Substitutions in a nanobody against MutT

The target is DNA mismatch repair protein MutT from a Bacillota bacterium: MRELHGEETSAGGVVWHQGRVLVLRNFRGEYIFPKGHIEAGETPPEAALREVAEESGLAATIISPLPDTTYSYQRVHGGTQEKRVIWFNMEAISDQIAVDGVEIRWGSFMSPWEAQRRLTHALDRQLLDQSTIAMQKR

The starting nanobody, numbered sequentially along its chain: QVQLQESGGGLVQPGGSLRLSCAASGTGASLKYMGWYRQAPGKERELVASILRKDNTDYAESVEGRFTISRDNVKNTLYLQMNSLKPEDTAMYYCRDFIKQSWGQGTQVTVSS

Computed backbone of the complex, before any changes:
């Protein structure tokens, strides 16, 4: 049986600029997309835009929704924890990345092909495929 | 709800100057990630200037060196100082809150001799 907690719902963005996609590296060495917890009083799009801005220093415009991702993990104190991320395709207003330096170590816009090679998690690689298809219709 | 209200537009001769203002109000109003856009007749809105955290600014190539974006966090107001205005700067100018995805109603700038 799965329990859902508010801290387990996040929002994030697959952020494009001129055909390249933003990939971040956290201090655990993982290559990821920007995301974070939805705060009280935020809509999922607002949380996604805020997290992109906080982690990458970029402002962006939402282009379209993307499918949610979900995954489960075993908590140290028992029980299965489910994490859900609500995703959006985004276009950044510039490529001037300024990472927060606390949670995020590095960031770069790269080709979708390079991003596929670098992204740490299979779910993020699948999301990139979906995002690439959606952005090509633009 | 964030409400944005632009002002300061008008008619000006080429080479002149104007300062646009955008007052932000309402629940959650913030000036952290803001921009100015413009829309000339028959064209799409285009980003003219942005100001992000730590006062990082960026400008469209067509206005670089002539326009300056700034903000006053005490007055909760965004500004666009426009110098050396050209006829091609004629447009409706809008402020944008990138996080709240809010637009103002716009203020008209007309540059003609």
């Amino acid at each position: 049986m799965r329990e859902l907690h508010g801290e387990e719902t996040s929002a994030g963005g697959v952020v494009w600029h001129q055909g390249r996609v933003l990939v971040l590296r956290n201090f655990r060495g993982e290559y990821i997309f920007p995301k974070g917890h939805i705060e009280a009083g935020e809509t999922p799009p607002e949380a996604a835009l805020r997290e992109v801005a906080e982690e990458s220093g970029l402002a962006a415009t939402i282009i379209s929704p993307l499918p949610d991702t979900t995954y489960s993990y075993q908590r140290v104190h028992g029980g299965t924890q489910e994490k859900r991320v609500i995703w959006f395709n985004m276009e950044a207003i510039s490529d001037q990345i300024a990472v927060d330096g606390v949670e995020i170590r590095w960031g770069s816009f790269m080709s979708p092909w390079e991003a596929q090679r670098r992204l740490t998690h299979a779910l993020d690689r699948q999301l990139l495929d979906q995002s690439t298809i959606a952005m090509q219709k633009r | 709800q964030v409400q944005l209200q632009e002002s300061g537009g008008g008619l000006v001769q080429p080479g002149g100057s104007l300062r646009l203002s955008c007052a932000a109000s309402g629940t959650g109003a913030s000036l952290k990630y803001m921009g100015w856009y413009r829309q000339a007749p028959g064209k799409e809105r285009e980003l003219v200037a942005s100001i992000l955290r730590k006062d990082n600014t960026d400008y469209a190539e067509s206005v670089e060196g002539r326009f300056t974006i700034s903000r006053d966090n005490v007055k909760n107001t965004l500004y666009l100082q426009m110098n050396s205005l050209k006829p091609e700067d004629t447009a409706m100018y809008y402020c944008r809150d990138f996080i709240k995805q809010s637009w103002g109603q716009g203020t008209q700038v007309t540059v003609s001799s």

All structures and outcomes here were computed, and none was checked by experiment.

The first step changed N to R at position 56 and D to L at 58, both in CDR2, and K to R at 100 in CDR3. The result was a large predicted loss. R56, replacing a residue with no steady contact, hydrogen-bonded to the target backbone at E54, A98 and V99. L58 met target A98, and R100 kept the salt bridge to target E46. However, the nanobody shifted, and its L47 and F98 left target I93. The new bonds may not have made up for that hydrophobic contact.

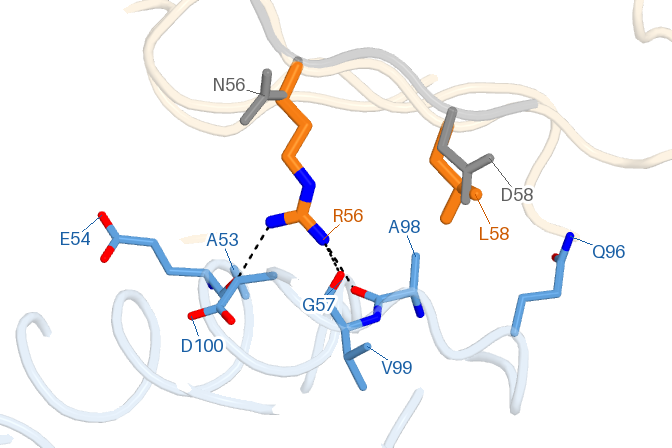
N56R and D58L near target E54, A98, V99 and D100, with the old binder laid onto the new pose; in close-ups, old side chains are gray, new ones orange and target residues blue. Only one of the repeated predictions is pictured each time, with dashes for its possible hydrogen bonds; a bond that most other predictions lack is treated as absent in the text.

With the starting design still the running best, R to Y at position 53 in CDR2 was computed to be strongly unfavorable. The arginine had hydrogen-bonded to the backbone of target E54 and A98, and the variant could not be placed reliably. In this setting, the long, basic side chain probably anchored the loop.

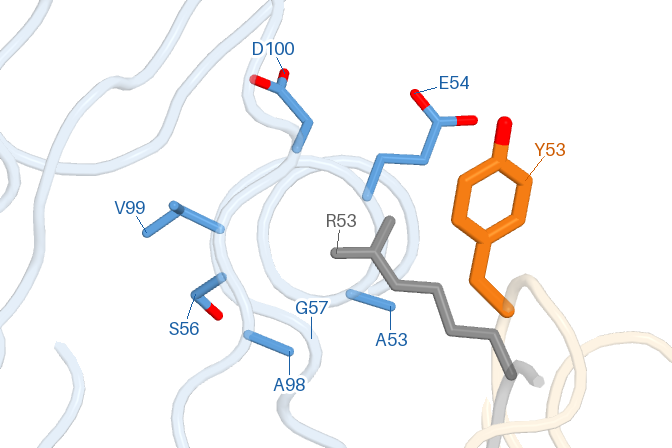
R53Y near target A53, E54 and A98.

Changing I to L at position 99 in CDR3 gave a predicted loss. Isoleucine lay against L49 and R50 of the target helix, whereas leucine kept only L49. The two are the same size, so the position of the branch appeared to matter.

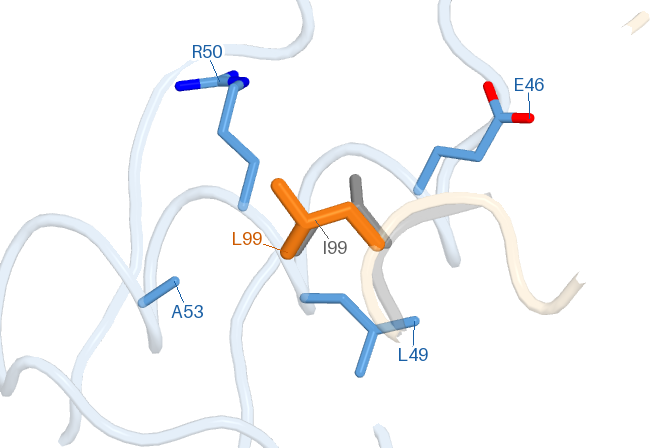
I99L beside target L49 and R50.

Next came Y to K at position 33 in CDR1, a large predicted loss. The tyrosine had rested on target A53, and no dependable pose emerged with lysine. A small nonpolar surface offers a charged group little in return for shedding its water, which may explain the result.

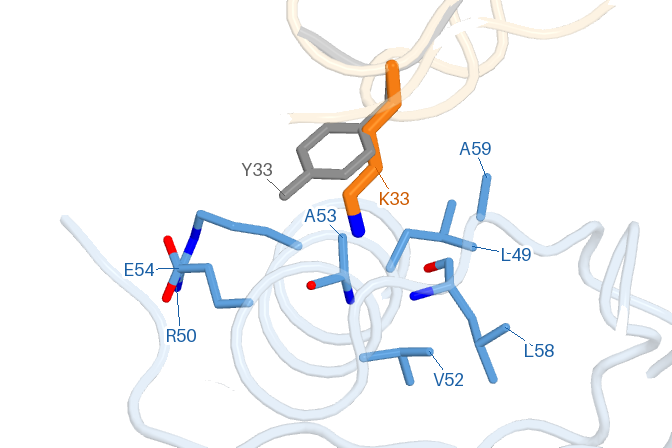
Y33K near target A53 and A59, with the variant laid onto the earlier design's pose.

Three substitutions followed together: Y to N at position 33, R to F at 53 and F to M at 98 in CDR3. The set was computed to be unfavorable. N33 touched target A59 instead of A53, and F53 lay against target E54 without the arginine's backbone bonds. M98 kept target I93 but lost A59. Although the nanobody's L52 and K54 picked up contacts, the start remained the running best, and the cost could not be assigned to one substitution.

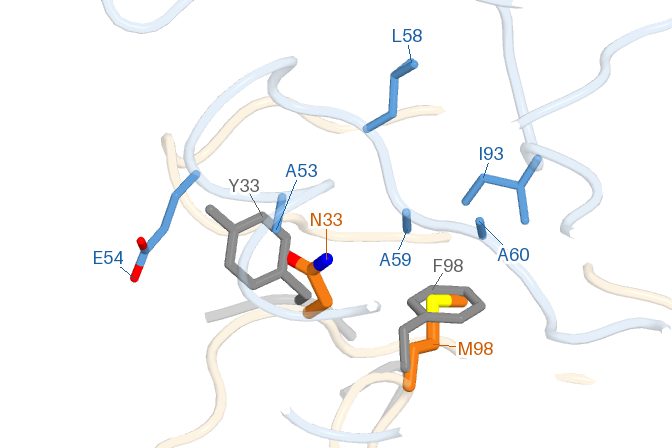
F98M and Y33N near target A53, A59 and I93.

The next step combined Y to V at position 33, L to S at 52 in CDR2 and R to Y at 53. It brought a predicted gain and became the running best, with all three carried forward. V33 sat against target A59 rather than A53. Where leucine had only grazed the target, S52 hydrogen-bonded to the backbone of its G57, and Y53 lay across target A53 and E54. The nanobody's I99 also traded target L49 for E46. Since Y53 alone had been a large predicted loss, its effect depended on its neighbors. Smaller side chains at 33 and 52 may have let the ring settle against the helix, though their roles were not separated.

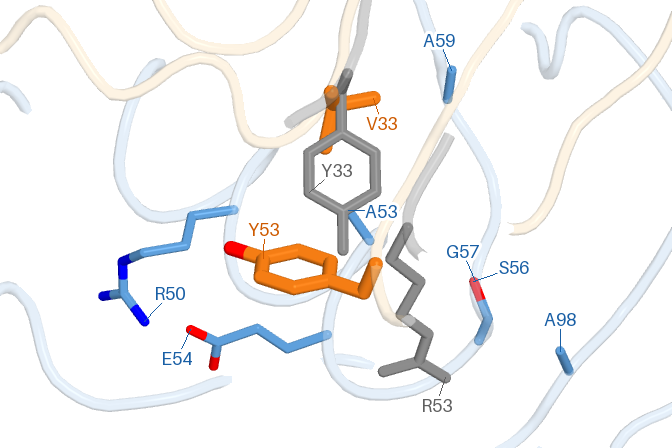
R53Y and Y33V near target A53, E54, G57 and A59.

On this new background, I to H at position 99 was computed to be strongly unfavorable. Isoleucine had been lying against target E46 and R50, and the histidine variant had no reliable placement. Both target residues are charged, but their side chains have nonpolar stems, which probably suited a compact aliphatic group better than a polar ring.

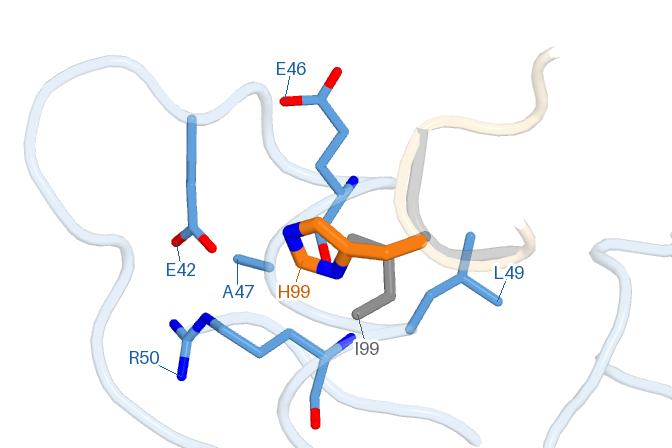
I99H near target E46 and R50, with the variant laid onto the earlier design's pose.

A substitution of K to L at position 100 also produced a large predicted loss. Lysine had both leaned on target E46 and formed a salt bridge with it. Leucine cannot pair with a carboxylate, and the pose became uncertain, suggesting that the charge helped hold CDR3 in place.

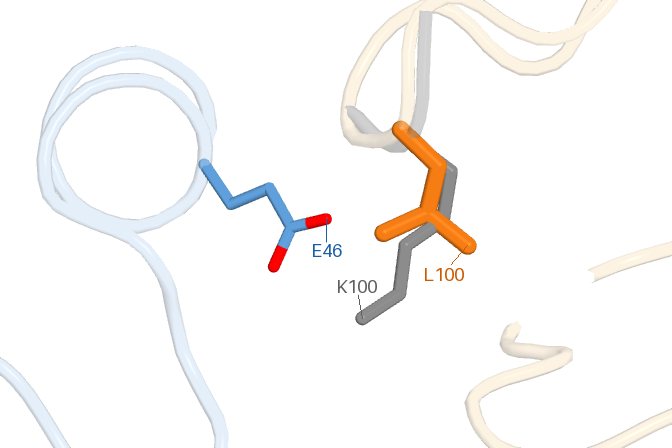
K100L beside target E46, with the variant laid onto the earlier design's pose.

Replacing V with F at position 33 was computed to be unfavorable by a wide margin. Valine touched only target A59, while the ring reached A53, G57 and L58 as well, and the nanobody's I99 moved from target E46 back to L49. The added contacts do not explain the loss. Perhaps an aromatic ring here, tolerated in the starting design, disturbed the fit built around S52 and Y53.

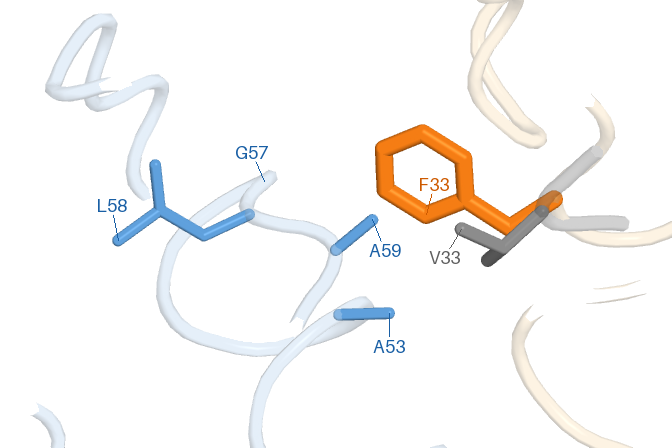
V33F among target A53, G57, L58 and A59.

Going from F to I at position 98 gave a predicted loss. Phenylalanine covered target A59, T61 and I93, whereas isoleucine only brushed that area. The nanobody's N56 and D58 gained contacts with target Q96 and S94, respectively, but these apparently did not replace a broad ring on a largely nonpolar patch.

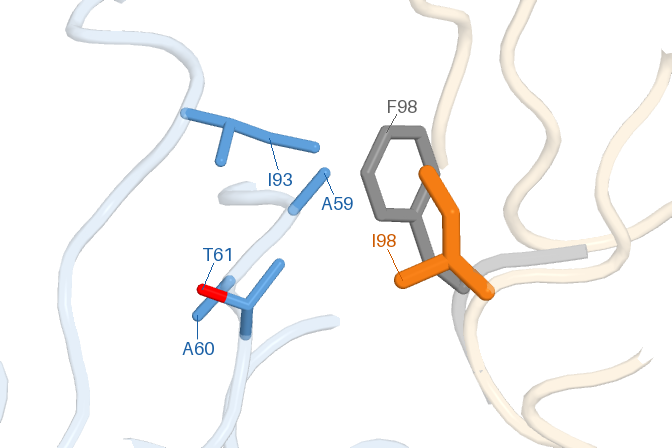
F98I near target A59, T61 and I93.

The following step took S to V at position 50 in CDR2, S to Y at 52 and I to Y at 99, for a large predicted loss. No trustworthy pose was found. S50 had scarcely reached target I93, but the other two substitutions replaced the serine bonded to target G57 and the isoleucine against E46 and R50. All three added bulk, so crowding was plausible, with no way to single out a position.

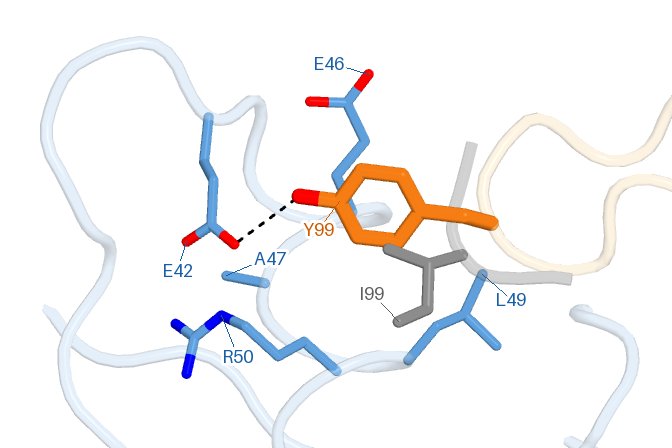
I99Y near target E46, L49 and R50.

On its own, S to L at position 50 was computed to be unfavorable. Leucine reached target A59, which serine had not, but framework residue L47 lost target I93, and the nanobody's I99 slipped from E46 to L49. The larger side chain seemed to gain its contact at the expense of existing ones.

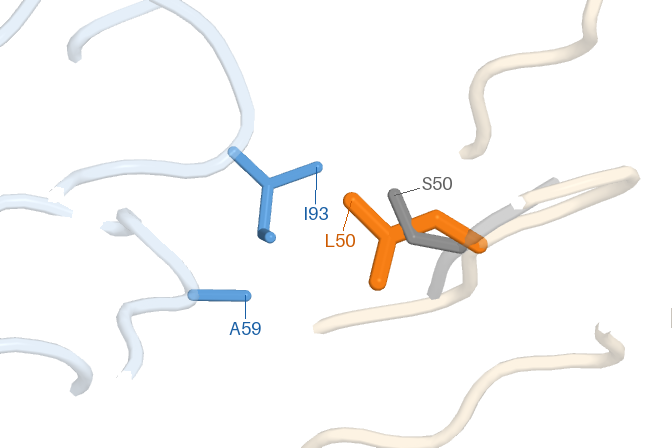
S50L near target A59 and I93.

With S to F at position 52, the predicted loss was large. The hydroxyl that bonded to the backbone of target G57 was gone, and the complex could not be modelled with confidence. Glycine allows a close approach to the main chain, which probably suited a small polar group far better than a rigid ring.

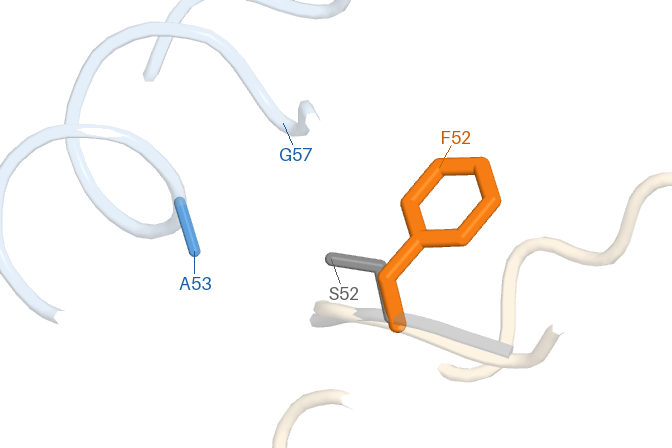
S52F near target A53 and G57, with the variant laid onto the earlier design's pose.

Another step joined A to S at position 29 in CDR1, N to R at 56 and F to L at 98, and was computed to be strongly unfavorable. Position 29 made no steady contact before or after. R56 met target G57 and hydrogen-bonded to the backbone of A98, which asparagine had only skimmed. L98, however, gave up the ring's firm contact with target A59, T61 and I93. That resembled the isoleucine result, although the arginine could also have contributed.

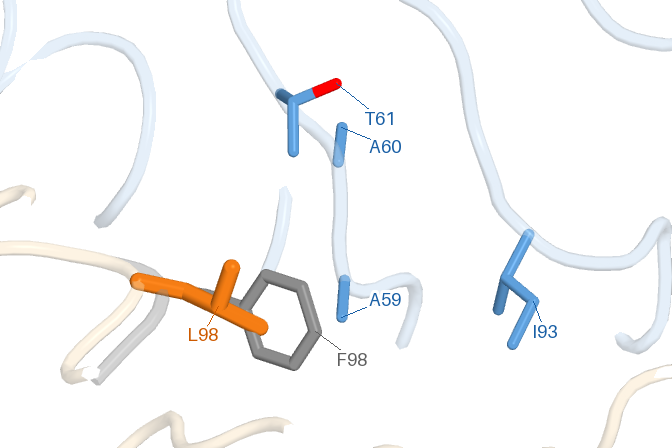
F98L near target A59, T61 and I93.

Substituting V to L at position 33, S to A at 52 and D to Y at 58 led to a large predicted loss. The variant had no reliable pose, so only the old contacts offered clues. Alanine removed the hydroxyl bonded to target G57, leucine enlarged the side chain at target A59, and tyrosine replaced an aspartate loosely near target S94 and Q96. Any of these could have mattered.

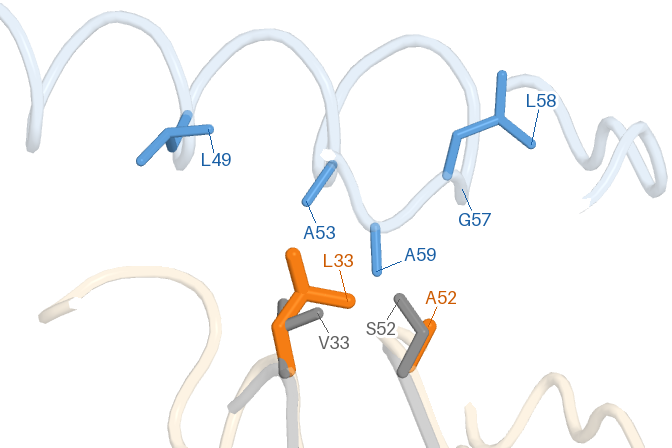
V33L and S52A near target A53, G57 and A59.

The combination of S to F at position 50, R to G at 96 in CDR3 and I to P at 99 was computed to be strongly unfavorable. Again the placement was uncertain. S50 and R96 had made only glancing contact with target I93 and T61, respectively, while I99 had sat against E46 and R50. Glycine loosens a backbone and proline constrains it, so CDR3 may have changed shape, besides any crowding from F50.

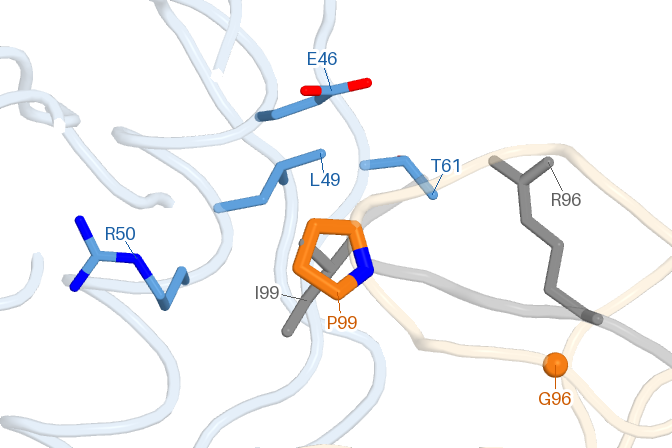
I99P and R96G near target E46, R50 and T61.

Changing D to H at position 58 gave a predicted gain, and this design became the running best. Aspartate had hardly engaged target S94 and Q96, but histidine lay against both and hydrogen-bonded to Q96. The nanobody's N56 also gained a bond to the backbone of Q96 and contact with target A98, and V33 added target A53. A ring offering both a flat face and hydrogen-bonding nitrogens seemed well matched to this polar loop, and here the gain belonged to one substitution.

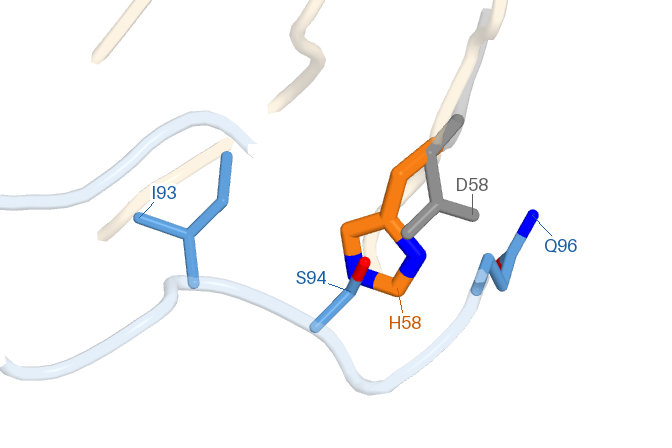
D58H near target I93, S94 and Q96.

From there, S to R at position 52, Y to L at 53 and K to V at 100 together produced a large predicted loss. R52 bonded to the backbone of target E54 and A98 instead of G57. L53 still touched target E54 and bonded to it through its own backbone, but lost the tyrosine's contact with A53. V100 had no steady contact, so the salt bridge to target E46 disappeared. The nanobody shifted, pulling V33 off target A59 and L47 off I93. As in the first step, new hydrogen bonds did not appear to compensate.

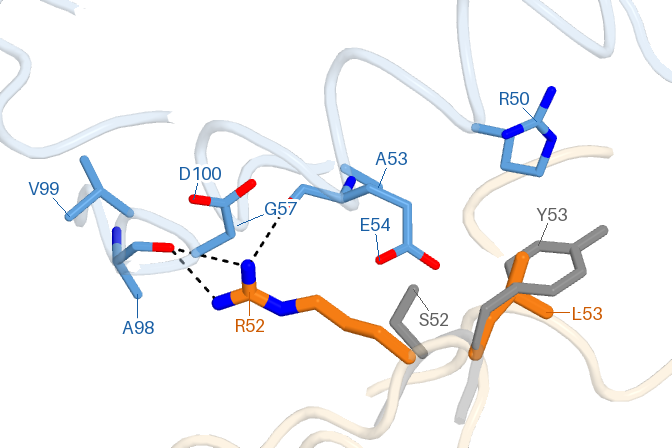
S52R and Y53L near target A53, E54, G57 and A98, with the old binder laid onto the new pose.

The best design overall carried Y to V at position 33, L to S at 52, R to Y at 53 and D to H at 58. It had a confidently modelled interface and represented a large predicted gain over the start: QVQLQESGGGLVQPGGSLRLSCAASGTGASLKVMGWYRQAPGKERELVASISYKDNTHYAESVEGRFTISRDNVKNTLYLQMNSLKPEDTAMYYCRDFIKQSWGQGTQVTVSS

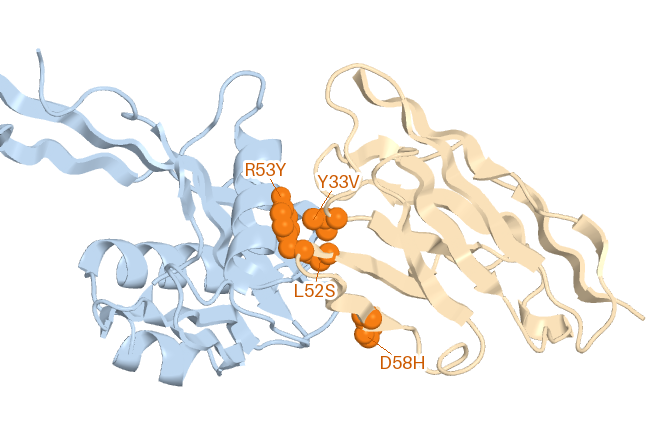
The whole final complex, with the target pale blue, the binder pale orange and side chains that differ from the start as orange spheres.

Along the target helix, the predictions favor a positive charge at binder position 100 to pair with E46, and isoleucine at 99 against E46 and R50, with binder Q101 covering L49. On the patch formed by target A59, T61 and I93, they favor phenylalanine at binder position 98, with L47 also resting on I93.

Around target A53, E54, G57 and A59, the predictions favor a set of three binder residues: a compact valine at 33, a serine at 52 to bond to the G57 backbone, and a tyrosine at 53 to lie against the helix and bond to E54. At the target loop from S94 to D100, they favor histidine at binder position 58, alongside hydrogen bonds involving the target or binder backbone from K54, N56 and T57.

The predictions argue against added bulk at binder positions 50 and 52, lysine or phenylalanine at 33, an aliphatic replacement for F98, exchanging I99, removing the charge at 100, and introducing Y53 alone. They favor additions that preserve the contacts with target E46, A59 and I93 over new contacts that come with a displaced binder.